Substitutions in a nanobody modelled against a PIN domain ribonuclease

The surface covered by the binder is mostly helical, with acidic side chains running beside a hydrophobic patch and a loop at one edge. It belongs to a PIN domain-containing ribonuclease from Candidatus Diapherotrites, and the sequence used may be one domain of that protein. The binder is a 117-residue nanobody. All structures and binding effects described here are computed predictions, not experimental measurements.

Target sequence: MIYILDAAALLNNESFRFEEGDRYYTTSGVLSEWRDVRSRILAQSGIAQGALIITDPCPVSIEITMEKAEQSGTRLGGNDISLIALAAEFHSRREKFIVLTDDYSVQNVLKKIGVEFRGVMHRKIKGHRSFKGQE

Starting nanobody: QVQLQESGGGLVQPGGSLRLSCAASGSLSNVRALGWYRQAPGKQREPVAISTSGGNIYYAEPVKGRFTISRDNAQNKVYLQMNSLKPEDTAVYYCWLRLRGSTRSSWGQGTQVTVSS

Predicted structure:
């Protein structure tokens, strides 16, 4: 599975690990938010192993994302804009992927563009839904 | 086609300032969006700032509060004011724009900014 990581994926999940057979992408802006020692070491290890790829969206994708956020009435920071723009590029290429984010404003824009997302604790969904039947 | 030429790069000490200029060969009145990207050695080109004709401005988080994009429509120039420069700002800076009704991006040749003691 391909995952696009928001900053919270490492910051808000102390159990996060780069899983074998999955591939992970994020932007340089999100990478810069991982300033604590644990997140930095984990990100650096993921990059060195080739599991985490740092890539940024093209300017047209950022422009379009800014328009969609404005149309939705959603306030987004620059790292959120660039992350969503990257996801839109993957979506336009018909890549199968999931965005990991807890940010409600990011999720609202992702819904509008038809991009699948999950909370940072729920990146693999099929098994997680079984616990709802036991609530 | 709009041709773009950057200037104003150079060597500066940490904490210093530079103002990048981008001269456009045509009118900026028909620009849908314009901005700046940068590329450090061995890295992918990354966004710095983008301004749309609708008045929205994007700044990459590492530069927010330190860099300011502006333009002079009378002189057909785009500017990037860079303050409180850090060694991690070292890169080639590229001017970019897109005209209304075009899917093609116009890119400059780039100008080197080096922040070093």
């Amino acid at each position: 599975m391909i995952y696009i990581l928001d900053a919270a994926a490492l910051l808000n999940n102390e159990s996060f690990r780069f899983e074998e057979g999955d591939r992970y992408y994020t932007t340089s802006g999100v990478l810069s938010e991982w300033r604590d020692v644990r997140s930095r070491i984990l990100a650096q290890s993921g990059i060195a192993q080739g599991a985490l790829i740092i890539t940024d969206p093209c300017p047209v994708s950022i422009e379009i994302t800014m328009e969609k956020a404005e149309q939705s009435g959603t306030r987004l920071g620059g790292n959120d804009i660039s992350l969503i723009a990257l996801a839109a590029e993957f979506h336009s290429r018909r890549e199968k992927f999931i965005v990991l984010t807890d940010d409600y404003s990011v999720q609202n824009v992702l819904k509008k563009i038809g991009v699948e997302f999950r909370g940072v604790m729920h990146r693999k969904i099929k098994g997680h839904r079984s616990f709802k039947g036991q609530e | 086609q709009v041709q773009l030429q950057e200037s104003g790069g150079g060597l500066v000490q940490p904490g210093g300032s530079l103002r990048l200029s981008c001269a456009a060969s045509g009118s900026l009145s028909n620009v849908r969006a314009l901005g700046w990207y940068r590329q450090a050695p061995g890295k992918q080109r990354e966004p710095v700032a983008i301004s749309t004709s609708g008045g929205n401005i994007y700044y990459a988080e590492p530069v927010k509060g330190r860099f300011t994009i502006s333009r002079d429509n009378a002189q057909n120039k785009v500017y990037l004011q860079m303050n409180s420069l850090k060694p991690e700002d070292t890169a080639v800076y590229y001017c970019w724009l897109r005209l209304r009704g075009s899917t093609r991006s116009s890119w400059g040749q780039g100008t080197q900014v080096t922040v070093s003691s």

Numbering is sequential along each chain and follows no antibody scheme. The target's acidic side chains include Glu63, Glu67 and Glu70, and its hydrophobic patch comprises Pro59, Ile62, Met66 and Ile81. In each round, substitutions are made in the template, the best design so far, and the variant is compared with it. The starting nanobody is the first template.

(1) R32F+R98Y on the target: probable severe impairment. In the template, Arg32 of CDR1 forms salt bridges with target Glu63 and Glu67, and Arg98 of CDR3 forms one with Glu63. The variant cannot be placed reliably. Aromatic rings offer these carboxylates no countercharge, which is a likely cause, although the two losses cannot be separated.

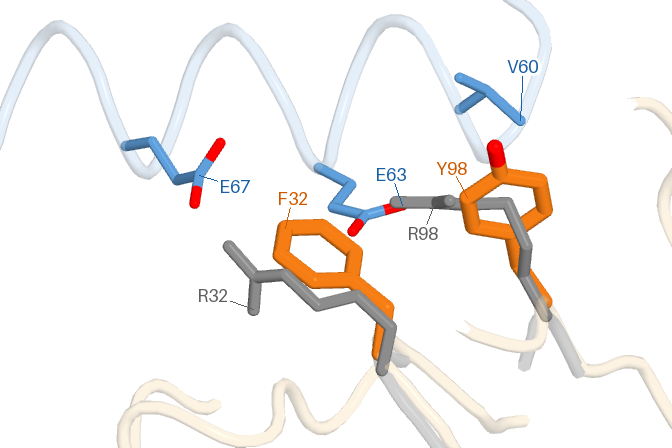
R32F+R98Y laid onto the template's pose near target Val60, Glu63 and Glu67, with old side chains in gray, new ones in orange and target residues in blue. Only one of the repeated predictions is pictured each time, with dashes for its possible hydrogen bonds; the text goes by what most predictions agree on, which may be fewer bonds.

(2) Modelling suggests that, upon R32Q+N56V, the binder loses much of its affinity. No dependable binding geometry emerges. Glutamine can donate hydrogen bonds but lacks the charge of Arg32, while valine cannot reproduce the hydrogen bond from CDR2 Asn56 to target Glu70. Both substitutions probably leave the glutamates less well partnered.

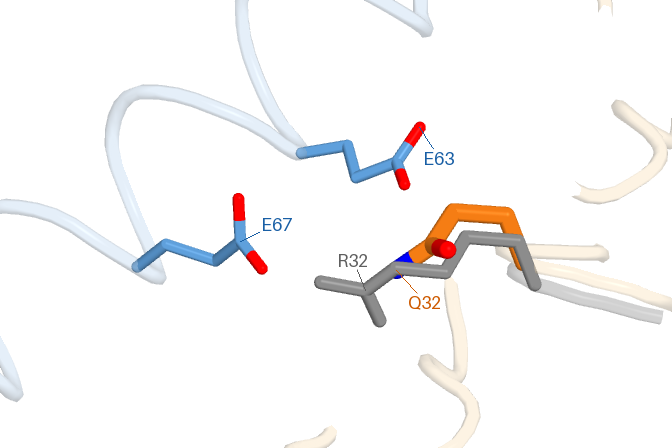
R32Q laid onto the template's pose, with target Glu63 and Glu67.

(3) Predicted affinity following T52Y+Y58M, with the template as reference, decreases sharply. In CDR2, Thr52 rests on target Met66, and Tyr58 spreads over Ile62, Met66, Gly78, Ile81 and Ser82. The variant's position is uncertain. A bulky ring at 52 may crowd the interface, and flexible methionine may cover the patch less well than a flat ring.

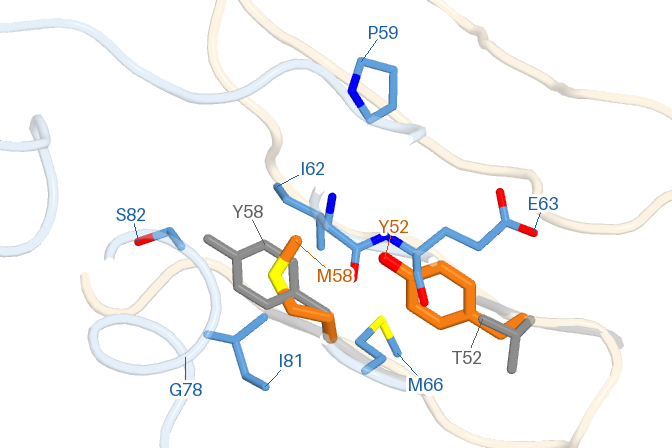
T52Y+Y58M laid onto the template's pose, with target residues including Ile62, Met66 and Ile81.

(4) For I50M+Y58W, the prediction is essentially no change from the template. The binder shifts, and CDR2 residue 50 trades target Pro59 and Ile62 for Glu63 and Met66. Trp58 covers much the same patch as tyrosine and hydrogen-bonds to Ser82. Binder Thr52 gains a hydrogen bond to Glu70, while framework Tyr37 and Gln44 lose theirs to the Pro57 backbone and Thr55. Gains and losses appear to balance, and the template is kept.

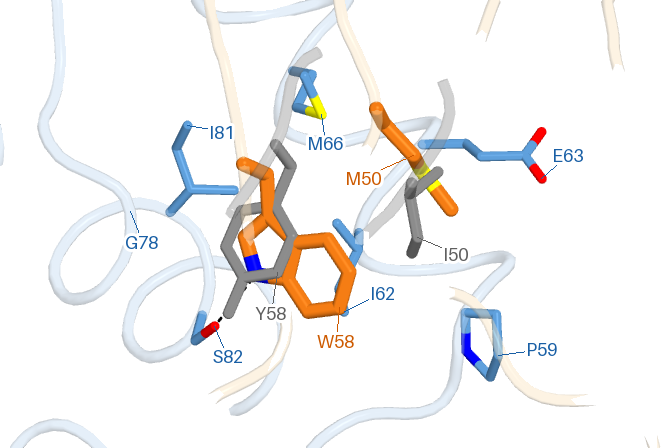
I50M+Y58W, with target residues including Pro59, Ile62, Glu63, Met66 and Ser82.

(5) The A33L+Y58F variant is compared with the template, and its predicted binding is better. Ala33 of CDR1 touches only target Glu63, whereas leucine also reaches Glu67. Phe58, lacking the hydroxyl, retains Ile62, Met66 and Ile81 but leaves Gly78 and Ser82. The pose shifts: binder Tyr37 now hydrogen-bonds to Glu63, and Arg32 loses its salt bridge to that residue. Closer nonpolar packing may explain the gain, though neither substitution is tested alone. Both are carried forward.

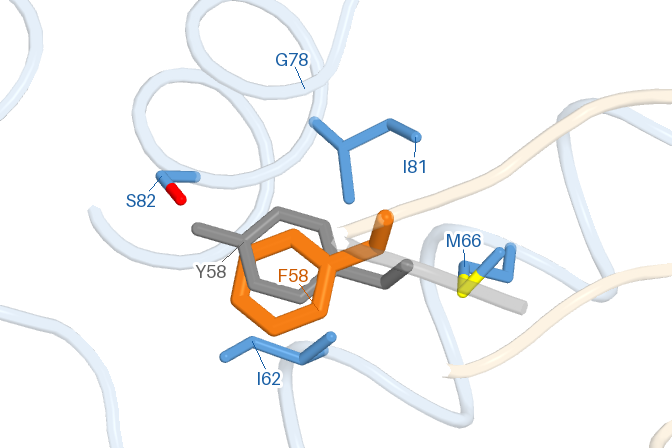
Y58F, with target Ile62, Met66, Gly78, Ile81 and Ser82.

(6) The computed effect of T52N+G55L on target engagement is an improvement. In the current template, Thr52 lies against target Met66 and Glu70 and hydrogen-bonds to Glu70. Asn52 keeps the packing but bonds to the Met66 backbone instead. Residue 55 of CDR2 only grazes Arg75, as either glycine or leucine. Glu70 loses a hydrogen bond from the binder's Gly54 backbone but gains salt bridges with Arg32 and Arg100, which plausibly satisfy its charge better. This variant becomes the template.

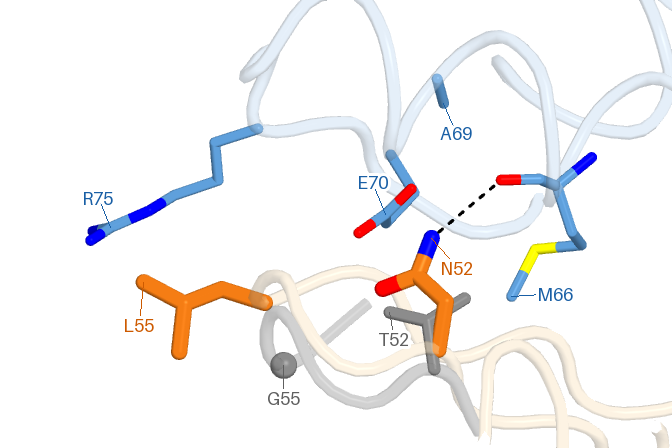
T52N+G55L, with target Met66, Ala69, Glu70 and Arg75.

(7) G54R+F58A on the target: a large predicted impairment. Gly54 of CDR2 has no stable contact, while Arg54 hydrogen-bonds to the backbone of target Glu70 and lies against Glu70 and Gly73. Ala58 touches Met66 and Ile81 but gives up Ile62. Binder Arg32 switches from Glu70 to Glu67, and framework Glu61 approaches the like charge of target Asp56. The new arginine contacts probably cannot offset the lost ring and these rearrangements.

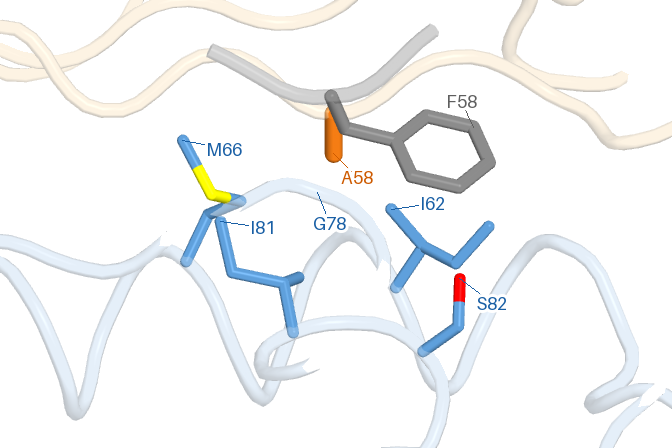
F58A, with target Ile62, Met66, Gly78, Ile81 and Ser82.

(8) Modelling suggests that, upon L55G+R104P, the binder gains affinity. Restoring Gly55 removes only a glancing contact with target Arg75, and CDR3 residue 104 makes no lasting contact as arginine or proline. The contacts therefore do not explain the result. An effect on loop shape is conceivable, since glycine permits tight turns and proline restricts the backbone. Both substitutions enter the template, which now carries A33L+T52N+Y58F+R104P.

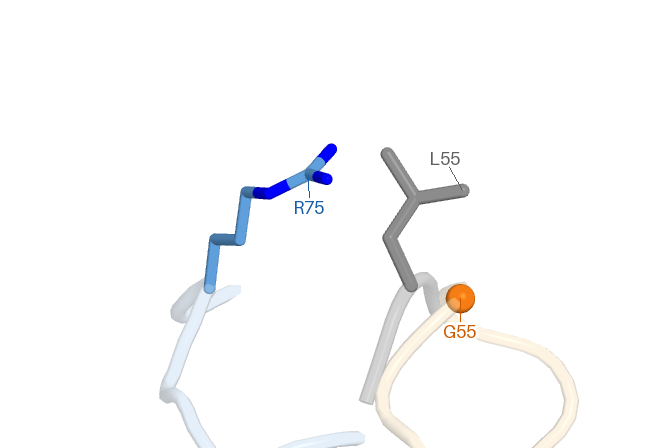
L55G, with target Arg75.

(9) Predicted affinity following N56Y+W96Y falls far below that of the template. Asn56 now lies on target Met66 and hydrogen-bonds to the loop backbone at Thr74 and Leu76, while Trp96 of CDR3 rests against Glu63. The variant finds no well-defined pose. Tyrosine is unlikely to reproduce the bonds of a compact amide at 56, and it offers a smaller ring at 96.

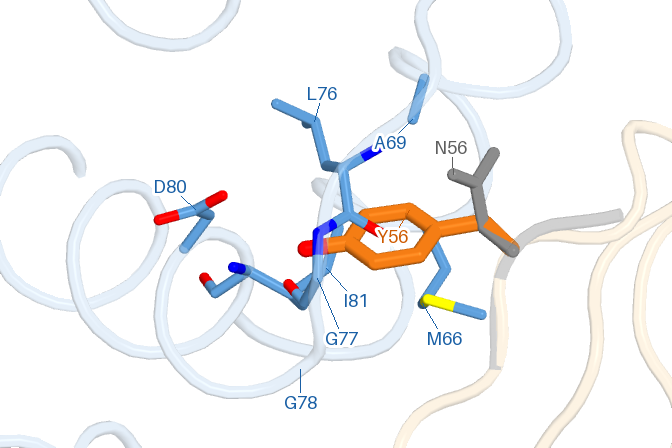
N56Y laid onto the template's pose, with target residues including Met66, Leu76 and Gly78.

(10) For L33F+N52D, the prediction is a major regression from the template. The binder adopts a different pose. Leu33 lies across target Glu63, Met66 and Glu67, but Phe33 moves to Ile62, Met66, Gly78 and Ile81. Asp52 touches Gly78 and lacks the bond to the Met66 backbone. An aspartate side chain cannot donate that bond and would face Glu70 in the original pose, so repulsion may contribute, as may the bulk of Phe33.

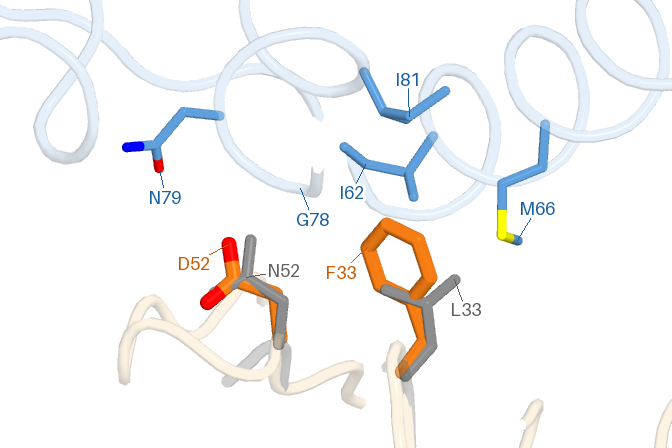
L33F+N52D, with the template laid onto the new pose near target Ile62, Met66, Gly78, Asn79 and Ile81.

(11) The F58N+R100L variant is compared with the template, and its predicted binding is much worse. Phe58 covers target Ile62 and Met66, and Arg100 of CDR3 pairs with Glu70. No trustworthy pose is obtained. A polar amide over a hydrophobic patch and a hydrocarbon beside a carboxylate are both plausible mismatches.

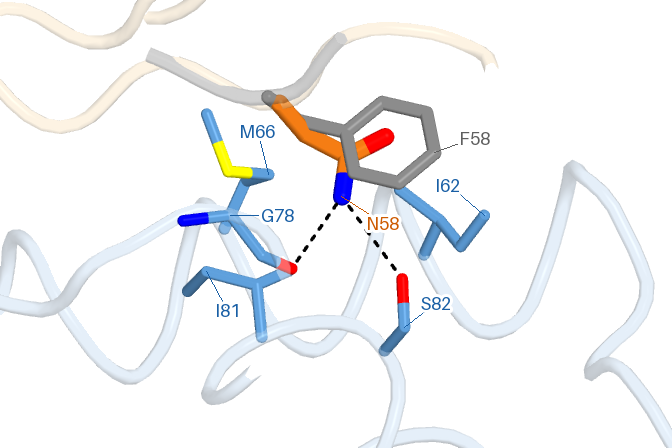
F58N, with target Ile62, Met66, Gly78, Ile81 and Ser82.

(12) The computed effect of I50Y+F58Y on target engagement is a steep reduction. Ile50 touches target Met66, and Tyr50 extends to Ile62 and Glu63 as well. Tyr58 keeps the contacts of phenylalanine. However, binder Arg32 swaps Glu70 for Glu67, Leu33 loses Glu67, and Asn52 no longer packs against Glu70. Since the starting design accommodates Tyr58, the larger residue at 50 is the likelier source of disruption, though this is not isolated.

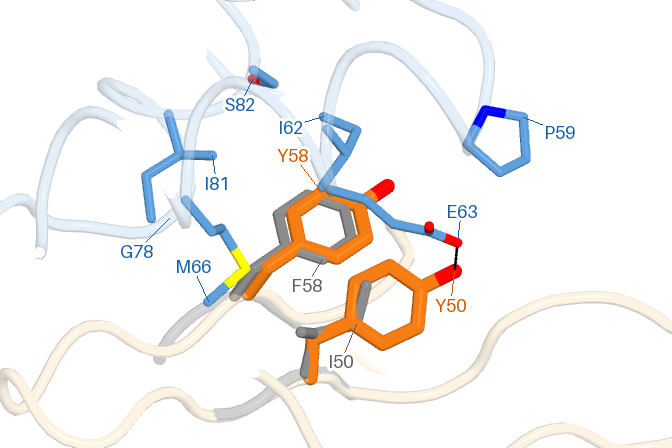
I50Y+F58Y, with target residues including Ile62, Glu63 and Met66.

(13) N52H+N56D on the target: probable severe impairment. The two template asparagines hydrogen-bond to the target backbone, Asn52 at Met66 and Asn56 at Thr74 and Leu76. Without them, the complex is not modelled with confidence. Histidine changes the size and geometry of the donor, while aspartate removes a donor and adds negative charge near an acidic surface.

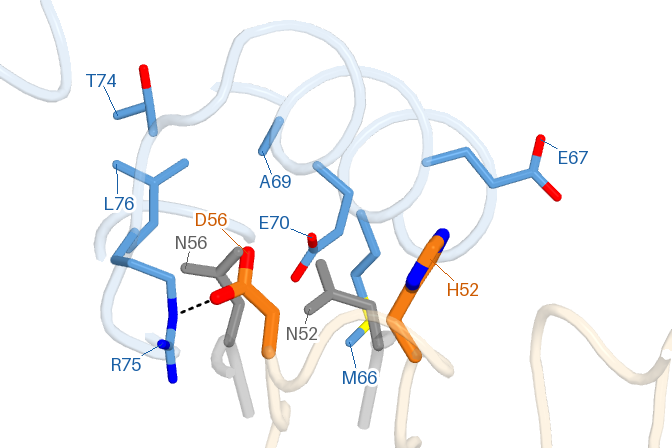
N52H+N56D, with target residues including Met66, Glu70, Thr74 and Leu76.

(14) Modelling suggests that, upon F58M+R98N, the binder loses a great deal of affinity. Its placement is unresolved. Template Arg98 bridges target Glu63 and Glu67, a role for which asparagine is probably too short and lacks the charge. As in round 3, methionine also replaces the ring over Ile62 and Met66, and either loss could matter.

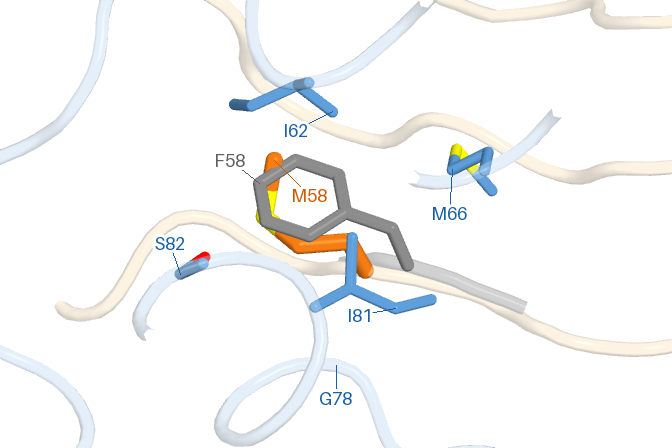
F58M, with target Ile62, Met66, Gly78, Ile81 and Ser82.

(15) Predicted affinity following L33K+F58Y, relative to the template, drops steeply. No reliable pose is available to show new contacts. Lysine might seem suited to target Glu63 and Glu67, but Leu33 also packs against Met66, and binder Arg98 already pairs with both glutamates. A charge in this packed position may cost more than it returns, although the restored hydroxyl at 58 could contribute.

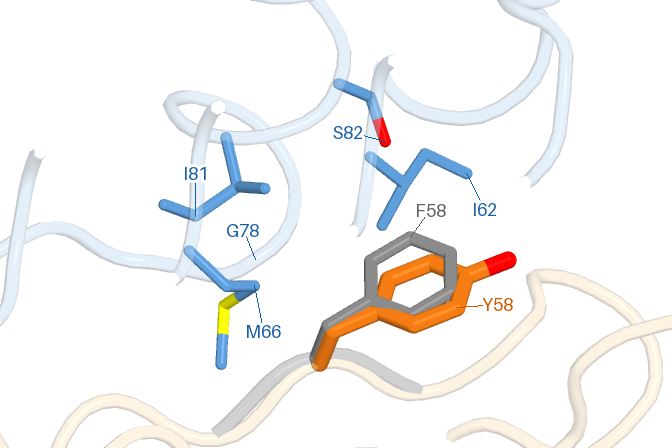
F58Y laid onto the template's pose, with target Ile62, Met66, Gly78, Ile81 and Ser82.

(16) For L33R+S53I, the prediction is a large step back from the template. The model does not settle on a binding mode. Arginine again brings charge to the position against target Glu63, Met66 and Glu67, and isoleucine removes the hydroxyl through which CDR2 Ser53 bonds to Glu70. Either could unsettle the interface.

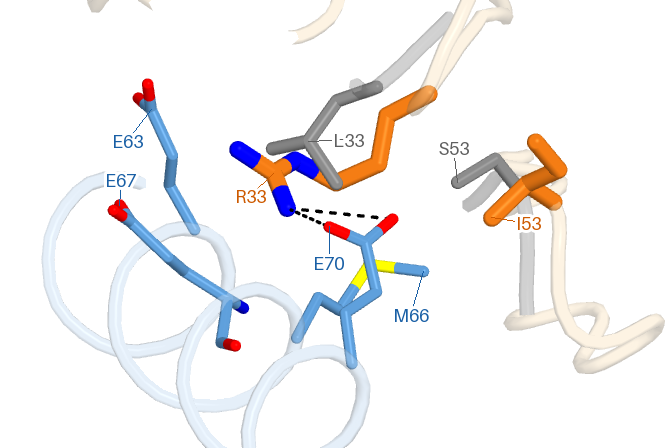
L33R+S53I, with target Glu63, Met66, Glu67 and Glu70.

(17) The L33N+W96Y variant is compared with the template, and its predicted binding is far weaker. Its pose is again uncertain. Asparagine is close to leucine in size but polar, so it may pack poorly on target Met66. W96Y reduces the ring against Glu63 and also features in round 9, so the loss cannot be assigned to position 33 alone.

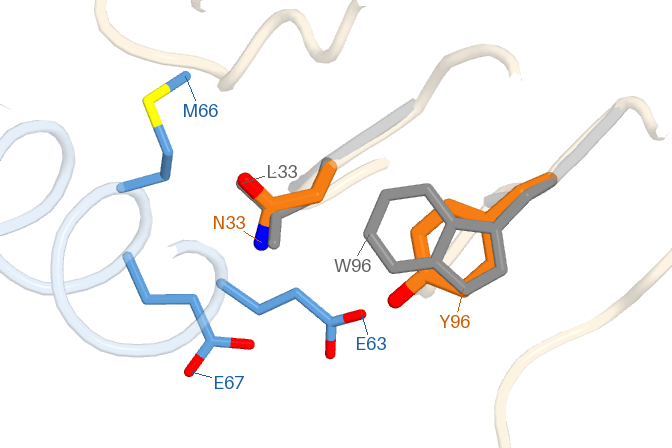
L33N+W96Y laid onto the template's pose, with target Glu63, Met66 and Glu67.

The best design overall is the round 8 variant, which differs from the start by A33L+T52N+Y58F+R104P. It is predicted to bind far better than the starting nanobody, and its interface is modelled with confidence.

Final sequence: QVQLQESGGGLVQPGGSLRLSCAASGSLSNVRLLGWYRQAPGKQREPVAISNSGGNIFYAEPVKGRFTISRDNAQNKVYLQMNSLKPEDTAVYYCWLRLRGSTPSSWGQGTQVTVSS

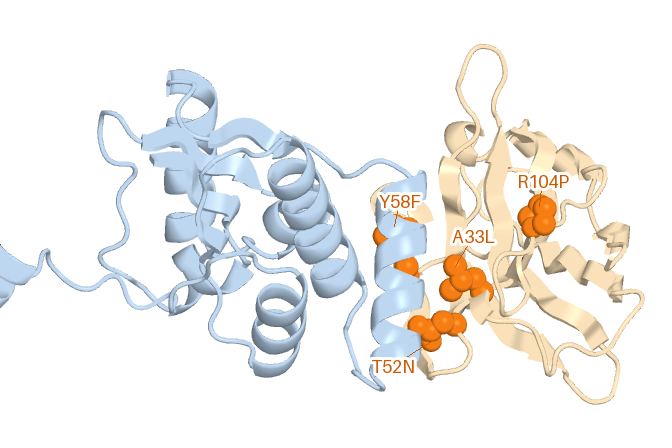
The whole final complex, with the target in pale blue, the binder in pale orange and side chains that differ from the start as orange spheres.

The predictions favor a binder that covers target Met66 and Ile62 with nonpolar side chains and meets the neighboring glutamates with positive charge. Leu33, Ile50 and Phe58 provide the cover, with an aromatic ring preferred at 58. Arg98 pairs with Glu63 and Glu67, Arg32 and Arg100 pair with Glu70, and Trp96 rests on Glu63. Small hydrogen-bonding side chains suit the rest of CDR2: Asn52 for the Met66 backbone, Ser53 for Glu70, and Asn56 for the backbone of Thr74 and Leu76. Framework Tyr37, Pro47, Glu61 and Lys64 add contacts but are never varied, and Pro104 has no evident contact role.

The predictions disfavor variants that remove the interface arginines or Trp96, put charged, polar or aromatic residues at 33, or lose the ring at 58. The same holds for aromatic residues at 50, 52 or 56 and aspartate at 52 or 56. Because every round pairs two substitutions, these preferences are inferences from combinations.